Scientist: The surface this nanobody covers is a mostly helical face of a DUF4054 domain-containing protein from Bacillota.

The target sequence is MVYVDSTYYTNNYGGKLVKSDDFIRLSSMATAYINQITMGRITDDVIDPVKMATCAVMDELFKQEKGPEIASESAGKESRSYVASGKSNEQKLNEAARVWLASTGLLYRGLE

The starting nanobody is QVQLQESGGGLVQAGGSLRLSCAASGTISNLDFRGWYRQAPGKEREFVATITRQGNTFYADSVKGRFTISRDNAKNTVYLQMNSLKPEDTAVYYCAVIELGFSFRYYWGQGTQVTVSS

Modelled complex:
């Protein structure tokens, strides 16, 4: 079960990164992440923030599957290094979800 | 720490088949997706196939009907059966484990080269 469909993503959230071919996969992954960090406590009274958080997590998952950004070398060379931002992939996902869920009480204690 | 080891890549004629394997070592939570991604020279890494722990599968349109993803949870291994290979399938294929348990993590293999000659 997923919280959002492609119409919600495009029209309500205004998403542009996740295309139809990737939607079901990424919405399934984002839903699993949201359920984990909320400990399955989602109810109808907070469903709208949850839908927005799901969309935000989908965008972040899409970005992460493109691979890490090159931190130390760029033009003309193949180089693999970690992202220079200092944030882990988990921190970026958590921050994407917190934009929408922080005021809901669903993230009590959080995973961090 | 999870480590991933891909195998099964190589050179094959167009129309041929290859089977990729990816064995994971280390402890992975009970909630994970396993997948295959590929990267051709000068292109971004692209999604190929993903399978949930329960066995639900997702495929890129370019490989539907030709590629089959499967997993053996007891062996901690994911497979990609690639049939009817085309020169356009030439790429480095990366195994991924997407851990969704206590914390979200992508684990990536080092990649295995698949080359399809015409």
């Amino acid at each position: 079960m997923v919280y959002v469909d492609s119409t919600y993503y495009t029209n309500n959230y205004g998403g542009k990164l996740v295309k139809s071919d990737d939607f079901i996969r990424l919405s399934s992954m984002a839903t699993a992440y949201i359920n984990q960090i909320t400990m399955g406590r989602i109810t109808d009274d907070v469903i709208d923030p949850v839908k927005m958080a799901t969309c935000a997590v989908m965008d972040e998952l899409f970005k992460q599957e493109k691979g890490p950004e090159i931190a130390s070398e760029s033009a003309g060379k193949e180089s693999r290094s970690y992202v220079a931002s200092g944030k882990s992939n988990e921190q970026k996902l958590n921050e994407a979800a917190r934009v929408w869920l922080a005021s809901t009480g669903l993230l009590y204690r959080g995973l961090e | 720490q999870v480590q991933l080891q891909e195998s099964g890549g190589g050179l094959v004629q167009a129309g041929g088949s290859l089977r990729l394997s990816c064995a994971a070592s280390g402890t992975i939570s009970n909630l994970d997706f396993r997948g295959w991604y590929r990267q051709a020279p000068g292109k971004e890494r692209e999604f190929v196939a993903t399978i949930t722990r329960q066995g639900n599968t997702f495929y890129a349109d370019s490989v539907k009907g030709r590629f089959t993803i499967s997993r053996d949870n007891a062996k901690n291994t994911v497979y990609l059966q690639m049939n009817s290979l085309k020169p356009e399938d030439t790429a480095v294929y990366y195994c991924a484990v997407i851990e969704l348990g206590f914390s979200f993590r992508y684990y990536w293999g080092q990649g295995t080269q698949v080359t399809v000659s015409s």

Colleague: Nothing here has been assayed: the structures and all effects on binding are a model's predictions. Numbering runs sequentially along each chain, without an antibody scheme. Each variant changes the nanobody and is compared with the parent sequence, the best so far.

Scientist: Take isoleucine in place of Leu31, valine in place of Phe102 and threonine in place of Tyr106. Leu31 and Phe102 graze the target's Gln36, while Tyr106 rests against its Gln64. What happens?

Colleague: The combination is predicted to be damaging. No reliable pose emerges, so there are no new contacts to explain why.

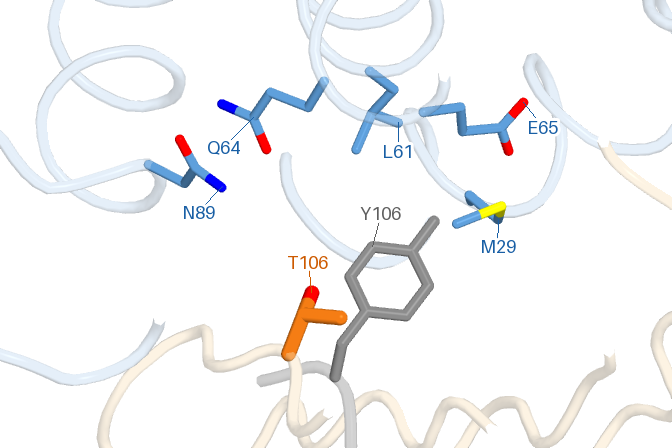
Threonine in place of Tyr106 near target Gln64 and Glu65, with the old side chain gray, the new one orange and target residues blue. Each close-up shows one of several predicted models, with close polar atoms joined by dashes; only those that persist from model to model count as bonds in the text.

Scientist: What about glycine in place of Phe33, which lies against target Met29, and aspartate in place of Gly101, whose backbone hydrogen-bonds to target Gln36?

Colleague: That is a predicted loss, again without a trustworthy pose. Either removing a ring or restricting a flexible glycine position could be responsible.

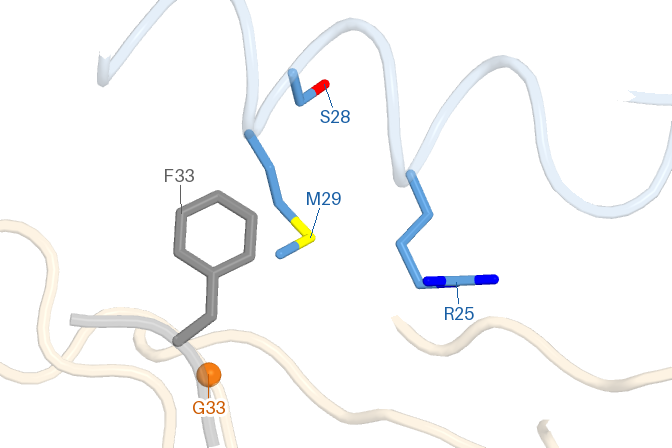
Glycine in place of Phe33, with target Arg25, Ser28 and Met29.

Scientist: Next come valine in place of Phe58, asparagine in place of Phe104 and lysine in place of Tyr106. Phe58 covers target Ile24 and Arg25, Phe104 meets target Tyr33, Leu61 and Leu93, and Tyr106 meets target Gln64.

Colleague: These are predicted to diminish binding, and the nanobody's placement is uncertain. Losing three rings together probably sacrifices too much contact surface.

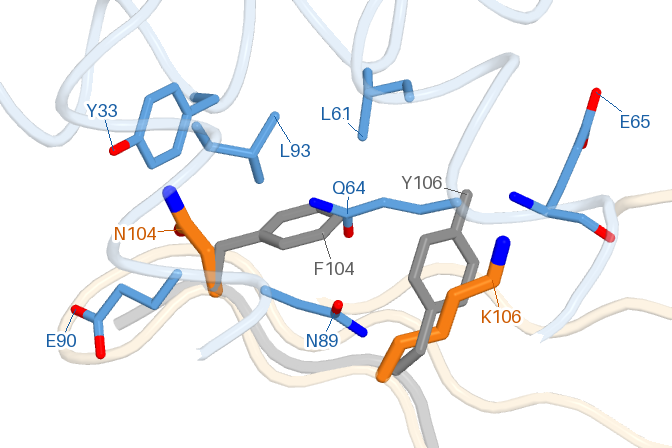
Asparagine in place of Phe104 and lysine in place of Tyr106, overlaid on the parent's pose near target Tyr33, Leu61 and Gln64.

Scientist: And tryptophan in place of Tyr106 alone, in CDR3 against target Gln64?

Colleague: It brings a large predicted gain and becomes the parent sequence. Trp106 hydrogen-bonds to target Gln64 and lies against both it and Glu65. The pose shifts, and framework Arg45 reaches target Lys66. The indole probably suits this spot by combining a broad face with a hydrogen-bond donor.

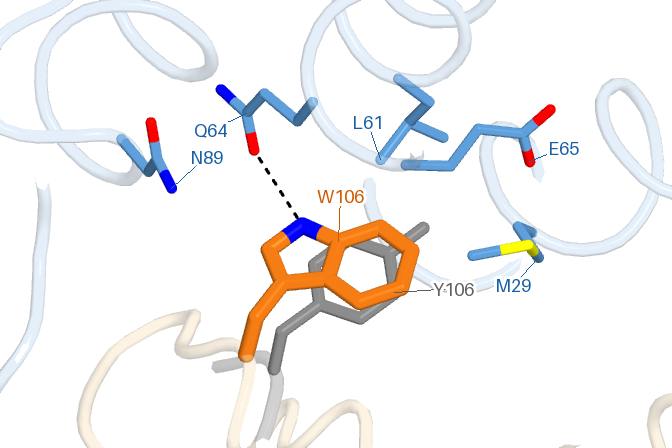
Tryptophan in place of Tyr106, with target Leu61, Gln64 and Glu65.

Scientist: Consider aspartate in place of Leu31, tryptophan in place of Leu100 and leucine in place of Phe104. Leu31 now contacts target Gln36, Leu100 skims target Ala32, Tyr33 and Gln36, and Phe104 meets target Tyr33, Leu61, Glu90 and Leu93.

Colleague: The set is predicted to be harmful. Asp31 has no lasting contact and Leu104 misses target Glu90, though Trp100 reaches target Ala32 and the nanobody's Ser103 hydrogen-bonds to Glu90. The losses may outweigh the additions.

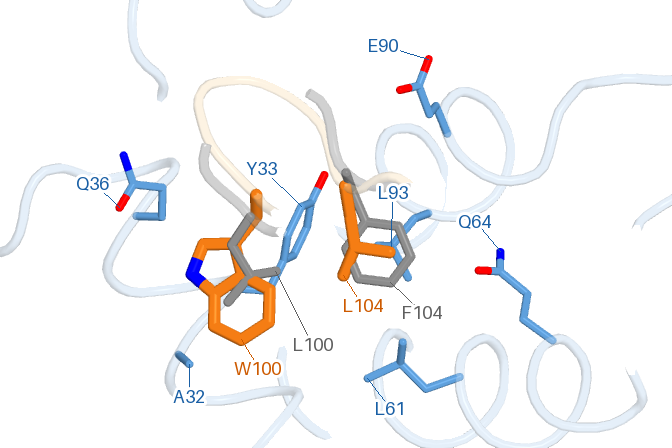
Leucine in place of Phe104 and tryptophan in place of Leu100, with target Ala32, Tyr33 and Glu90.

Scientist: How about glutamine in place of Gly101, now just brushing target Gln36, and threonine in place of Phe104, on that same patch around target Tyr33?

Colleague: The predicted loss is large. Gln101 makes a backbone hydrogen bond to target Gln36, while Thr104 keeps only target Glu90 and Leu93. The pose shifts and Arg45 leaves target Lys66. The pair may reseat CDR3 unfavorably, but neither substitution can be singled out.

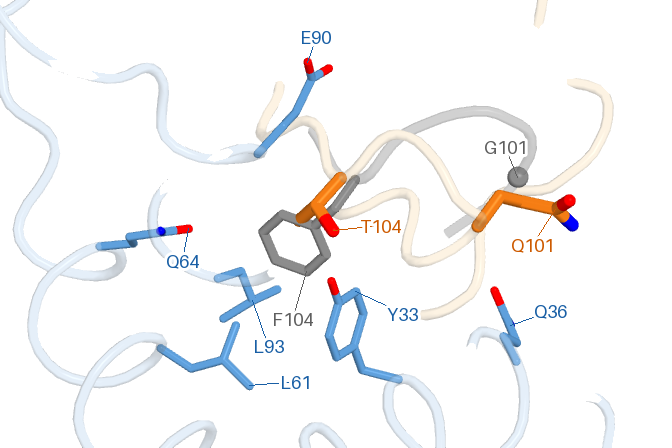
Threonine in place of Phe104 and glutamine in place of Gly101, with target Tyr33, Gln36 and Leu93.

Scientist: Now take methionine in place of Arg34, tyrosine in place of Phe58 and proline in place of Phe102. Arg34 has no persistent contact, Phe58 covers target Ile24, Arg25 and Ser28, and Phe102 grazes target Glu90.

Colleague: This is predicted to be advantageous, and all three carry forward. Tyr58, in CDR2, stays against target Ile24 and Arg25 and hydrogen-bonds to Ser28, while Met34 and Pro102 make no regular contact. Trp106 also reaches target Leu61. The added hydroxyl is a plausible contributor, though it is not isolated.

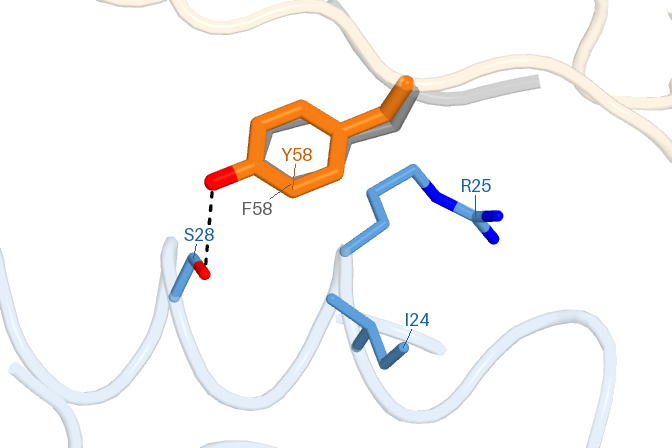
Tyrosine in place of Phe58, with target Ile24, Arg25 and Ser28.

Scientist: What does glycine in place of Phe33 do alone? That CDR1 ring now sits against target Ser28 and Met29.

Colleague: It is predicted to be severely damaging. Gly33 holds neither contact, the pose shifts, and Trp106 loses target Leu61. The ring likely helps seat the nanobody over the hydrophobic methionine.

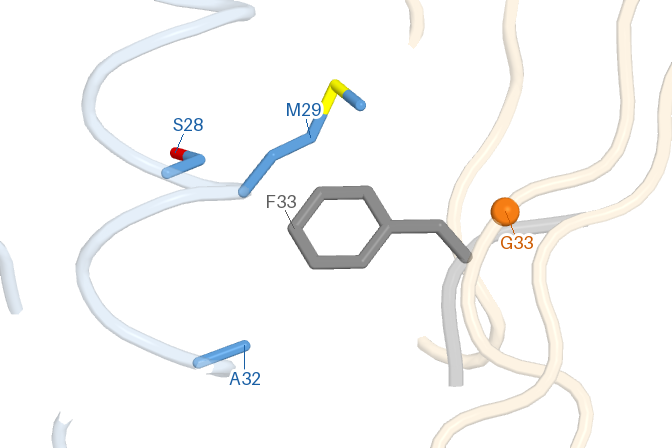
Glycine in place of Phe33, with target Ser28, Met29 and Ala32.

Scientist: Suppose we have asparagine in place of Ser103, which contacts target Glu90, and leucine in place of Trp106, which engages target Leu61, Gln64 and Glu65?

Colleague: They are predicted to diminish binding sharply. Asn103 only brushes target Gln36, Leu106 only brushes target Gln64, and Phe104 loses target Leu61. Leucine lacks the indole's breadth and donor, which may explain part of it.

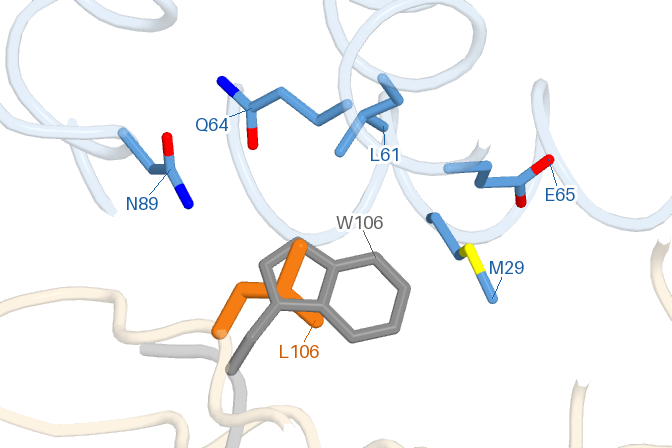
Leucine in place of Trp106, with target Leu61, Gln64 and Glu65.

Scientist: Then there are methionine in place of Phe33, glutamate in place of Tyr58 and tyrosine in place of Ser103. The old residues meet target Ser28 and Met29; Ile24, Arg25 and Ser28; and Glu90, respectively.

Colleague: That gives a large predicted loss. Glu58 forms a salt bridge with target Arg25 and hydrogen-bonds to its backbone, and Met33 touches target Arg25 and Met29. But both lose target Ser28, and Tyr103 leaves target Glu90. An exposed salt bridge, competing with water, may be poor compensation.

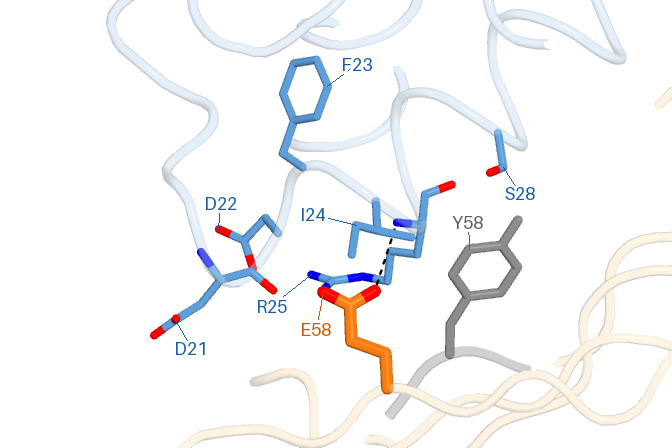
Glutamate in place of Tyr58, with target Ile24, Arg25 and Ser28.

Scientist: What of aspartate in place of Thr52, a CDR2 residue without a regular target contact?

Colleague: It is predicted to be tolerated, with essentially no change, so the parent sequence stays. Asp52 also stays clear of the target, which is probably why the charge matters little.

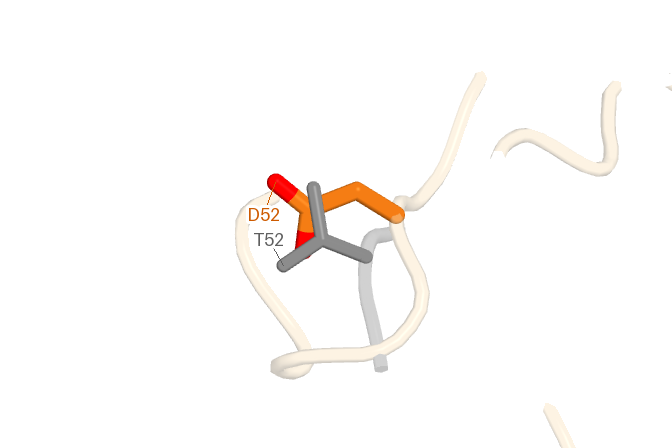
Aspartate in place of Thr52, with no target residue close enough to draw.

Scientist: And isoleucine in place of both Tyr58 and Trp106, which hydrogen-bond to target Ser28 and Gln64 respectively?

Colleague: The pair is predicted to be very harmful. Ile58 still covers target Ile24 and Arg25, but Ile106 makes only glancing contacts, and both hydrogen bonds vanish. Despite new framework contacts with target Glu65 and Lys66, hydrophobicity alone seems insufficient.

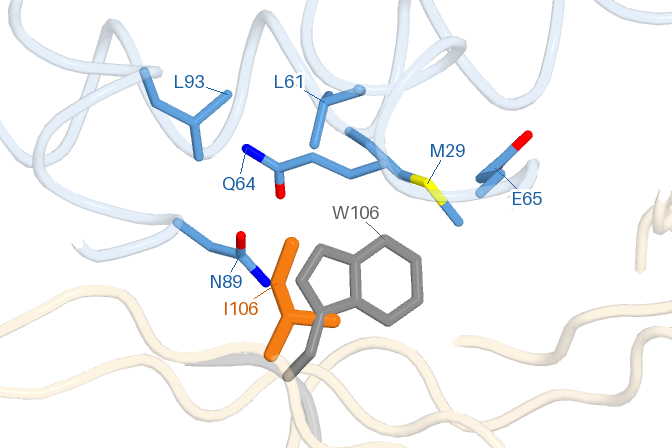
Isoleucine in place of Trp106, with target Leu61, Gln64 and Leu93.

Scientist: How does asparagine in place of Leu31 fare? In this parent, the leucine has no sustained target contact.

Colleague: It is a predicted loss. Asn31 has none either, and Trp106 trades target Leu61 for Asn89. The contacts offer no clear explanation.

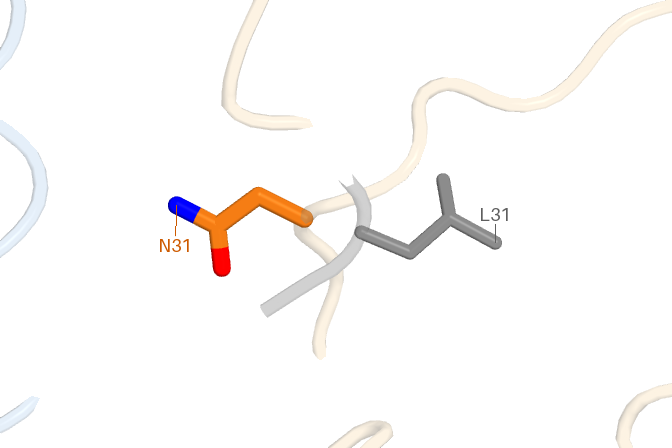
Asparagine in place of Leu31, with no target residue near enough to show.

Scientist: Take leucine in place of Ile98, against target Met29, and isoleucine in place of Leu100, which skims target Gln36.

Colleague: Together they are predicted to boost binding, giving a new parent sequence. Leu98 keeps target Met29, while Ile100 settles against target Ala32, Tyr33 and Gln36. Framework Asp61 gains a backbone hydrogen bond to target Asp21, though Gly101 loses one to target Gln36. Since these residues are isomers, better shape fit is the likely reason.

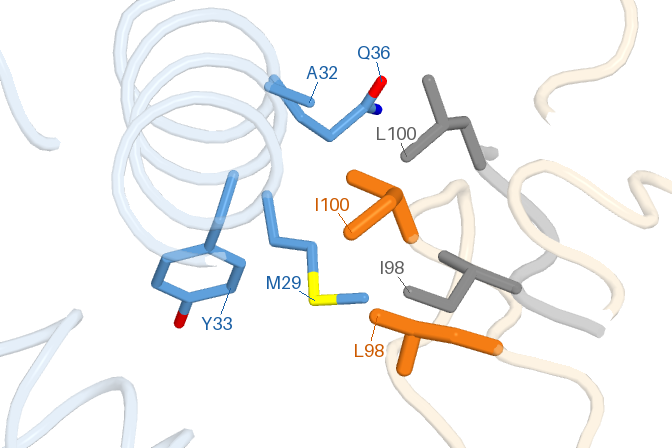
Isoleucine in place of Leu100 and leucine in place of Ile98, with target Met29, Ala32, Tyr33 and Gln36.

Scientist: What about glutamine in place of Tyr58, leucine in place of Ile100 and leucine in place of Trp106? The old residues engage the target around Ser28, Tyr33 and Gln64, respectively.

Colleague: The predicted loss is heavy. The pose shifts, Gln58 merely grazes target Asp21 and Ile24, Leu100 keeps only target Ala32, and Leu106 disengages. Weakening three separate patches probably unseats the nanobody.

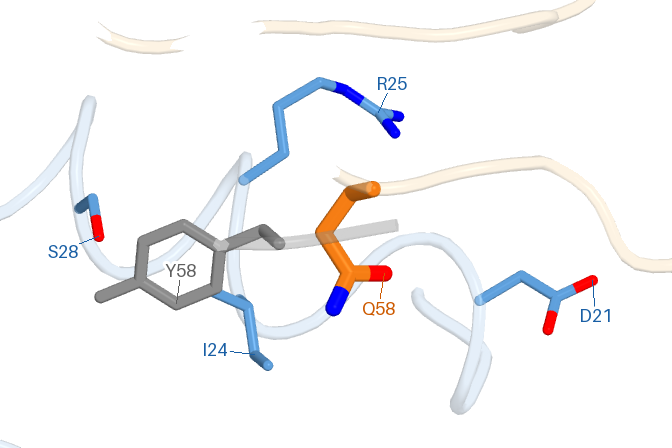
Glutamine in place of Tyr58, with target Asp21, Ile24, Arg25 and Ser28.

Scientist: Consider alanine in place of Ile100, alanine in place of Gly101 and tyrosine in place of Phe104. Ile100 covers target Ala32, Tyr33 and Gln36, Gly101 brushes Gln36, and Phe104 spans target Tyr33, Leu61, Asn89, Glu90 and Leu93.

Colleague: They are predicted to be strongly damaging. Ala101 and Tyr104 both hydrogen-bond to target Gln36, but Ala100 hardly reaches it, Tyr104 loses target Leu61 and Asn89, and Leu98 leaves target Met29. The polar additions apparently cannot offset the lost packing.

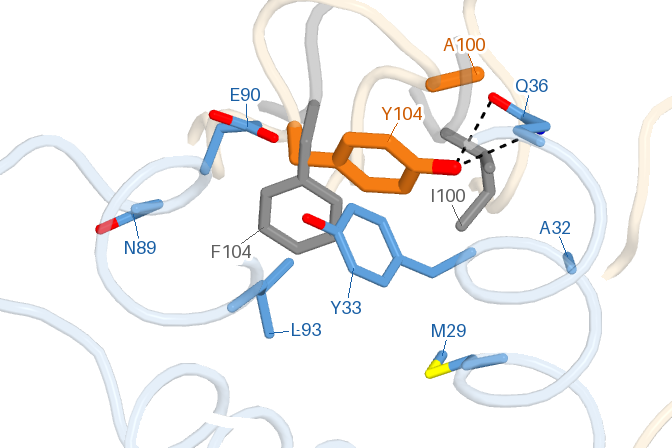
Tyrosine in place of Phe104 and alanine in place of Ile100, with target Ala32, Tyr33 and Gln36.

Scientist: Next are isoleucine in place of Phe33, leucine in place of Ile100 and asparagine in place of Gly101. Phe33 rests on target Ser28 and Met29, Ile100 on target Ala32, Tyr33 and Gln36, and Gly101 skims Gln36.

Colleague: These are predicted to diminish binding greatly. Ile33 scarcely reaches target Met29, which Leu98 also loses, although Trp106 picks it up. Leu100 has just a backbone hydrogen bond to target Gln36, and Asn101 grazes that residue. A looser fit along this helix is a likely cause.

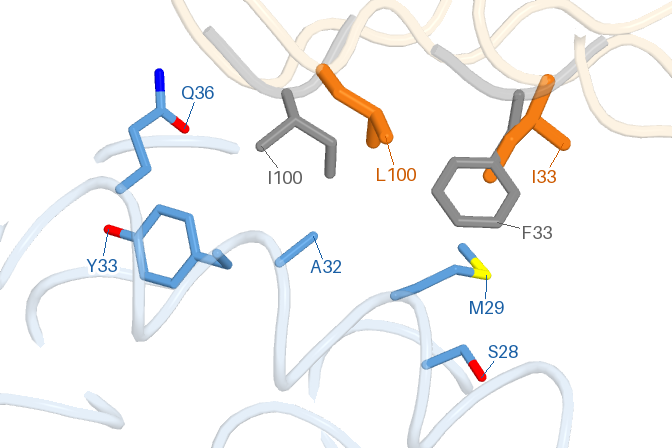
Leucine in place of Ile100 and isoleucine in place of Phe33, with target Met29, Ala32 and Gln36.

Scientist: And asparagine in place of Leu31, aspartate in place of Thr52 and threonine in place of Phe104? The first two lack stable contacts, while Phe104 spans target Tyr33, Leu61, Asn89, Glu90 and Leu93.

Colleague: The combination is predicted to be helpful, and all three are kept. Thr104 retains target Tyr33 and Leu93, Asn31 brushes target Ala32 and Gln36, and Asp52 stays clear. Leu98 gains target Leu61, and Thr50 gains target Met29. A smaller residue at 104 may let its neighbors settle closer. Yet each substitution appeared earlier without a gain, so context seems to matter, and none earns sole credit.

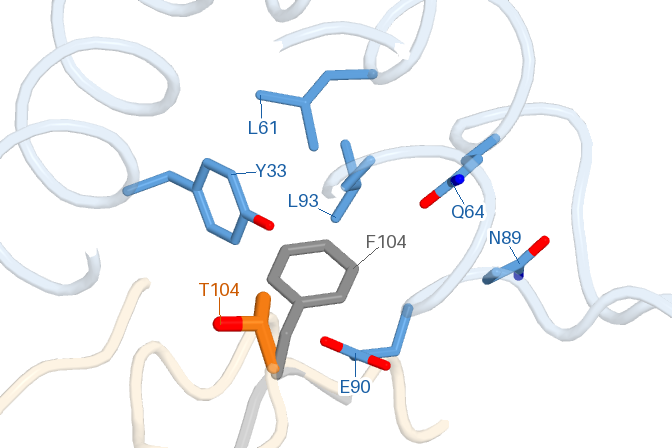
Threonine in place of Phe104, with target Tyr33, Leu61 and Leu93.

Scientist: Which design is best overall?

Colleague: That last variant, with a large predicted gain over the start and a confidently modelled interface.

Its sequence is QVQLQESGGGLVQAGGSLRLSCAASGTISNNDFMGWYRQAPGKEREFVATIDRQGNTYYADSVKGRFTISRDNAKNTVYLQMNSLKPEDTAVYYCAVLEIGPSTRWYWGQGTQVTVSS

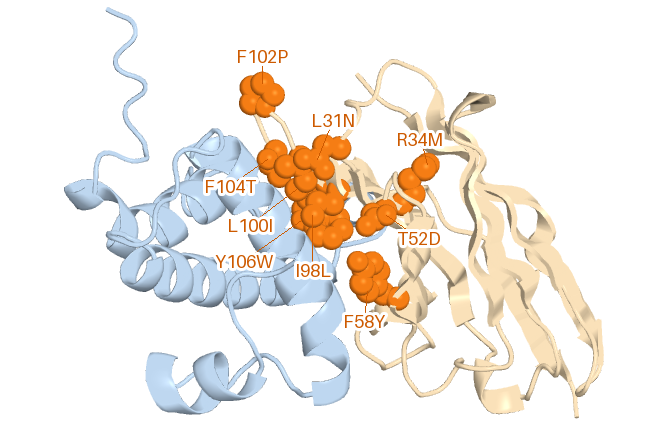
The whole final complex, with the target pale blue, the nanobody pale orange and side chains that differ from the start as orange spheres.

Scientist: So what does this target want from a binder?

Colleague: The predictions favor tryptophan at 106, covering target Leu61, Gln64 and Glu65 with a hydrogen bond to Gln64, and phenylalanine at 33 over target Ser28 and Met29. Single substitutions support both. Combinations also favor tyrosine at 58 against target Ile24, Arg25 and Ser28, leucine at 98 by target Met29 and Leu61, and isoleucine at 100 by target Ala32 and Gln36. Position 104 meets target Tyr33 and Leu93, and threonine can suffice there in the right setting.

The framework contributes too, though it goes unvaried: Tyr37 hydrogen-bonds to target Glu65, Glu44 forms a salt bridge with target Lys66, Phe47 lies against target Arg25, and Trp108 covers target Gly67 and Pro68.

The predictions argue against removing the rings at 33, 58 and 106, or trading close packing for extra polar contacts. Every variant replacing Gly101 or Ser103 is also a predicted loss, though always alongside other substitutions, so keeping those two small is the cautious choice.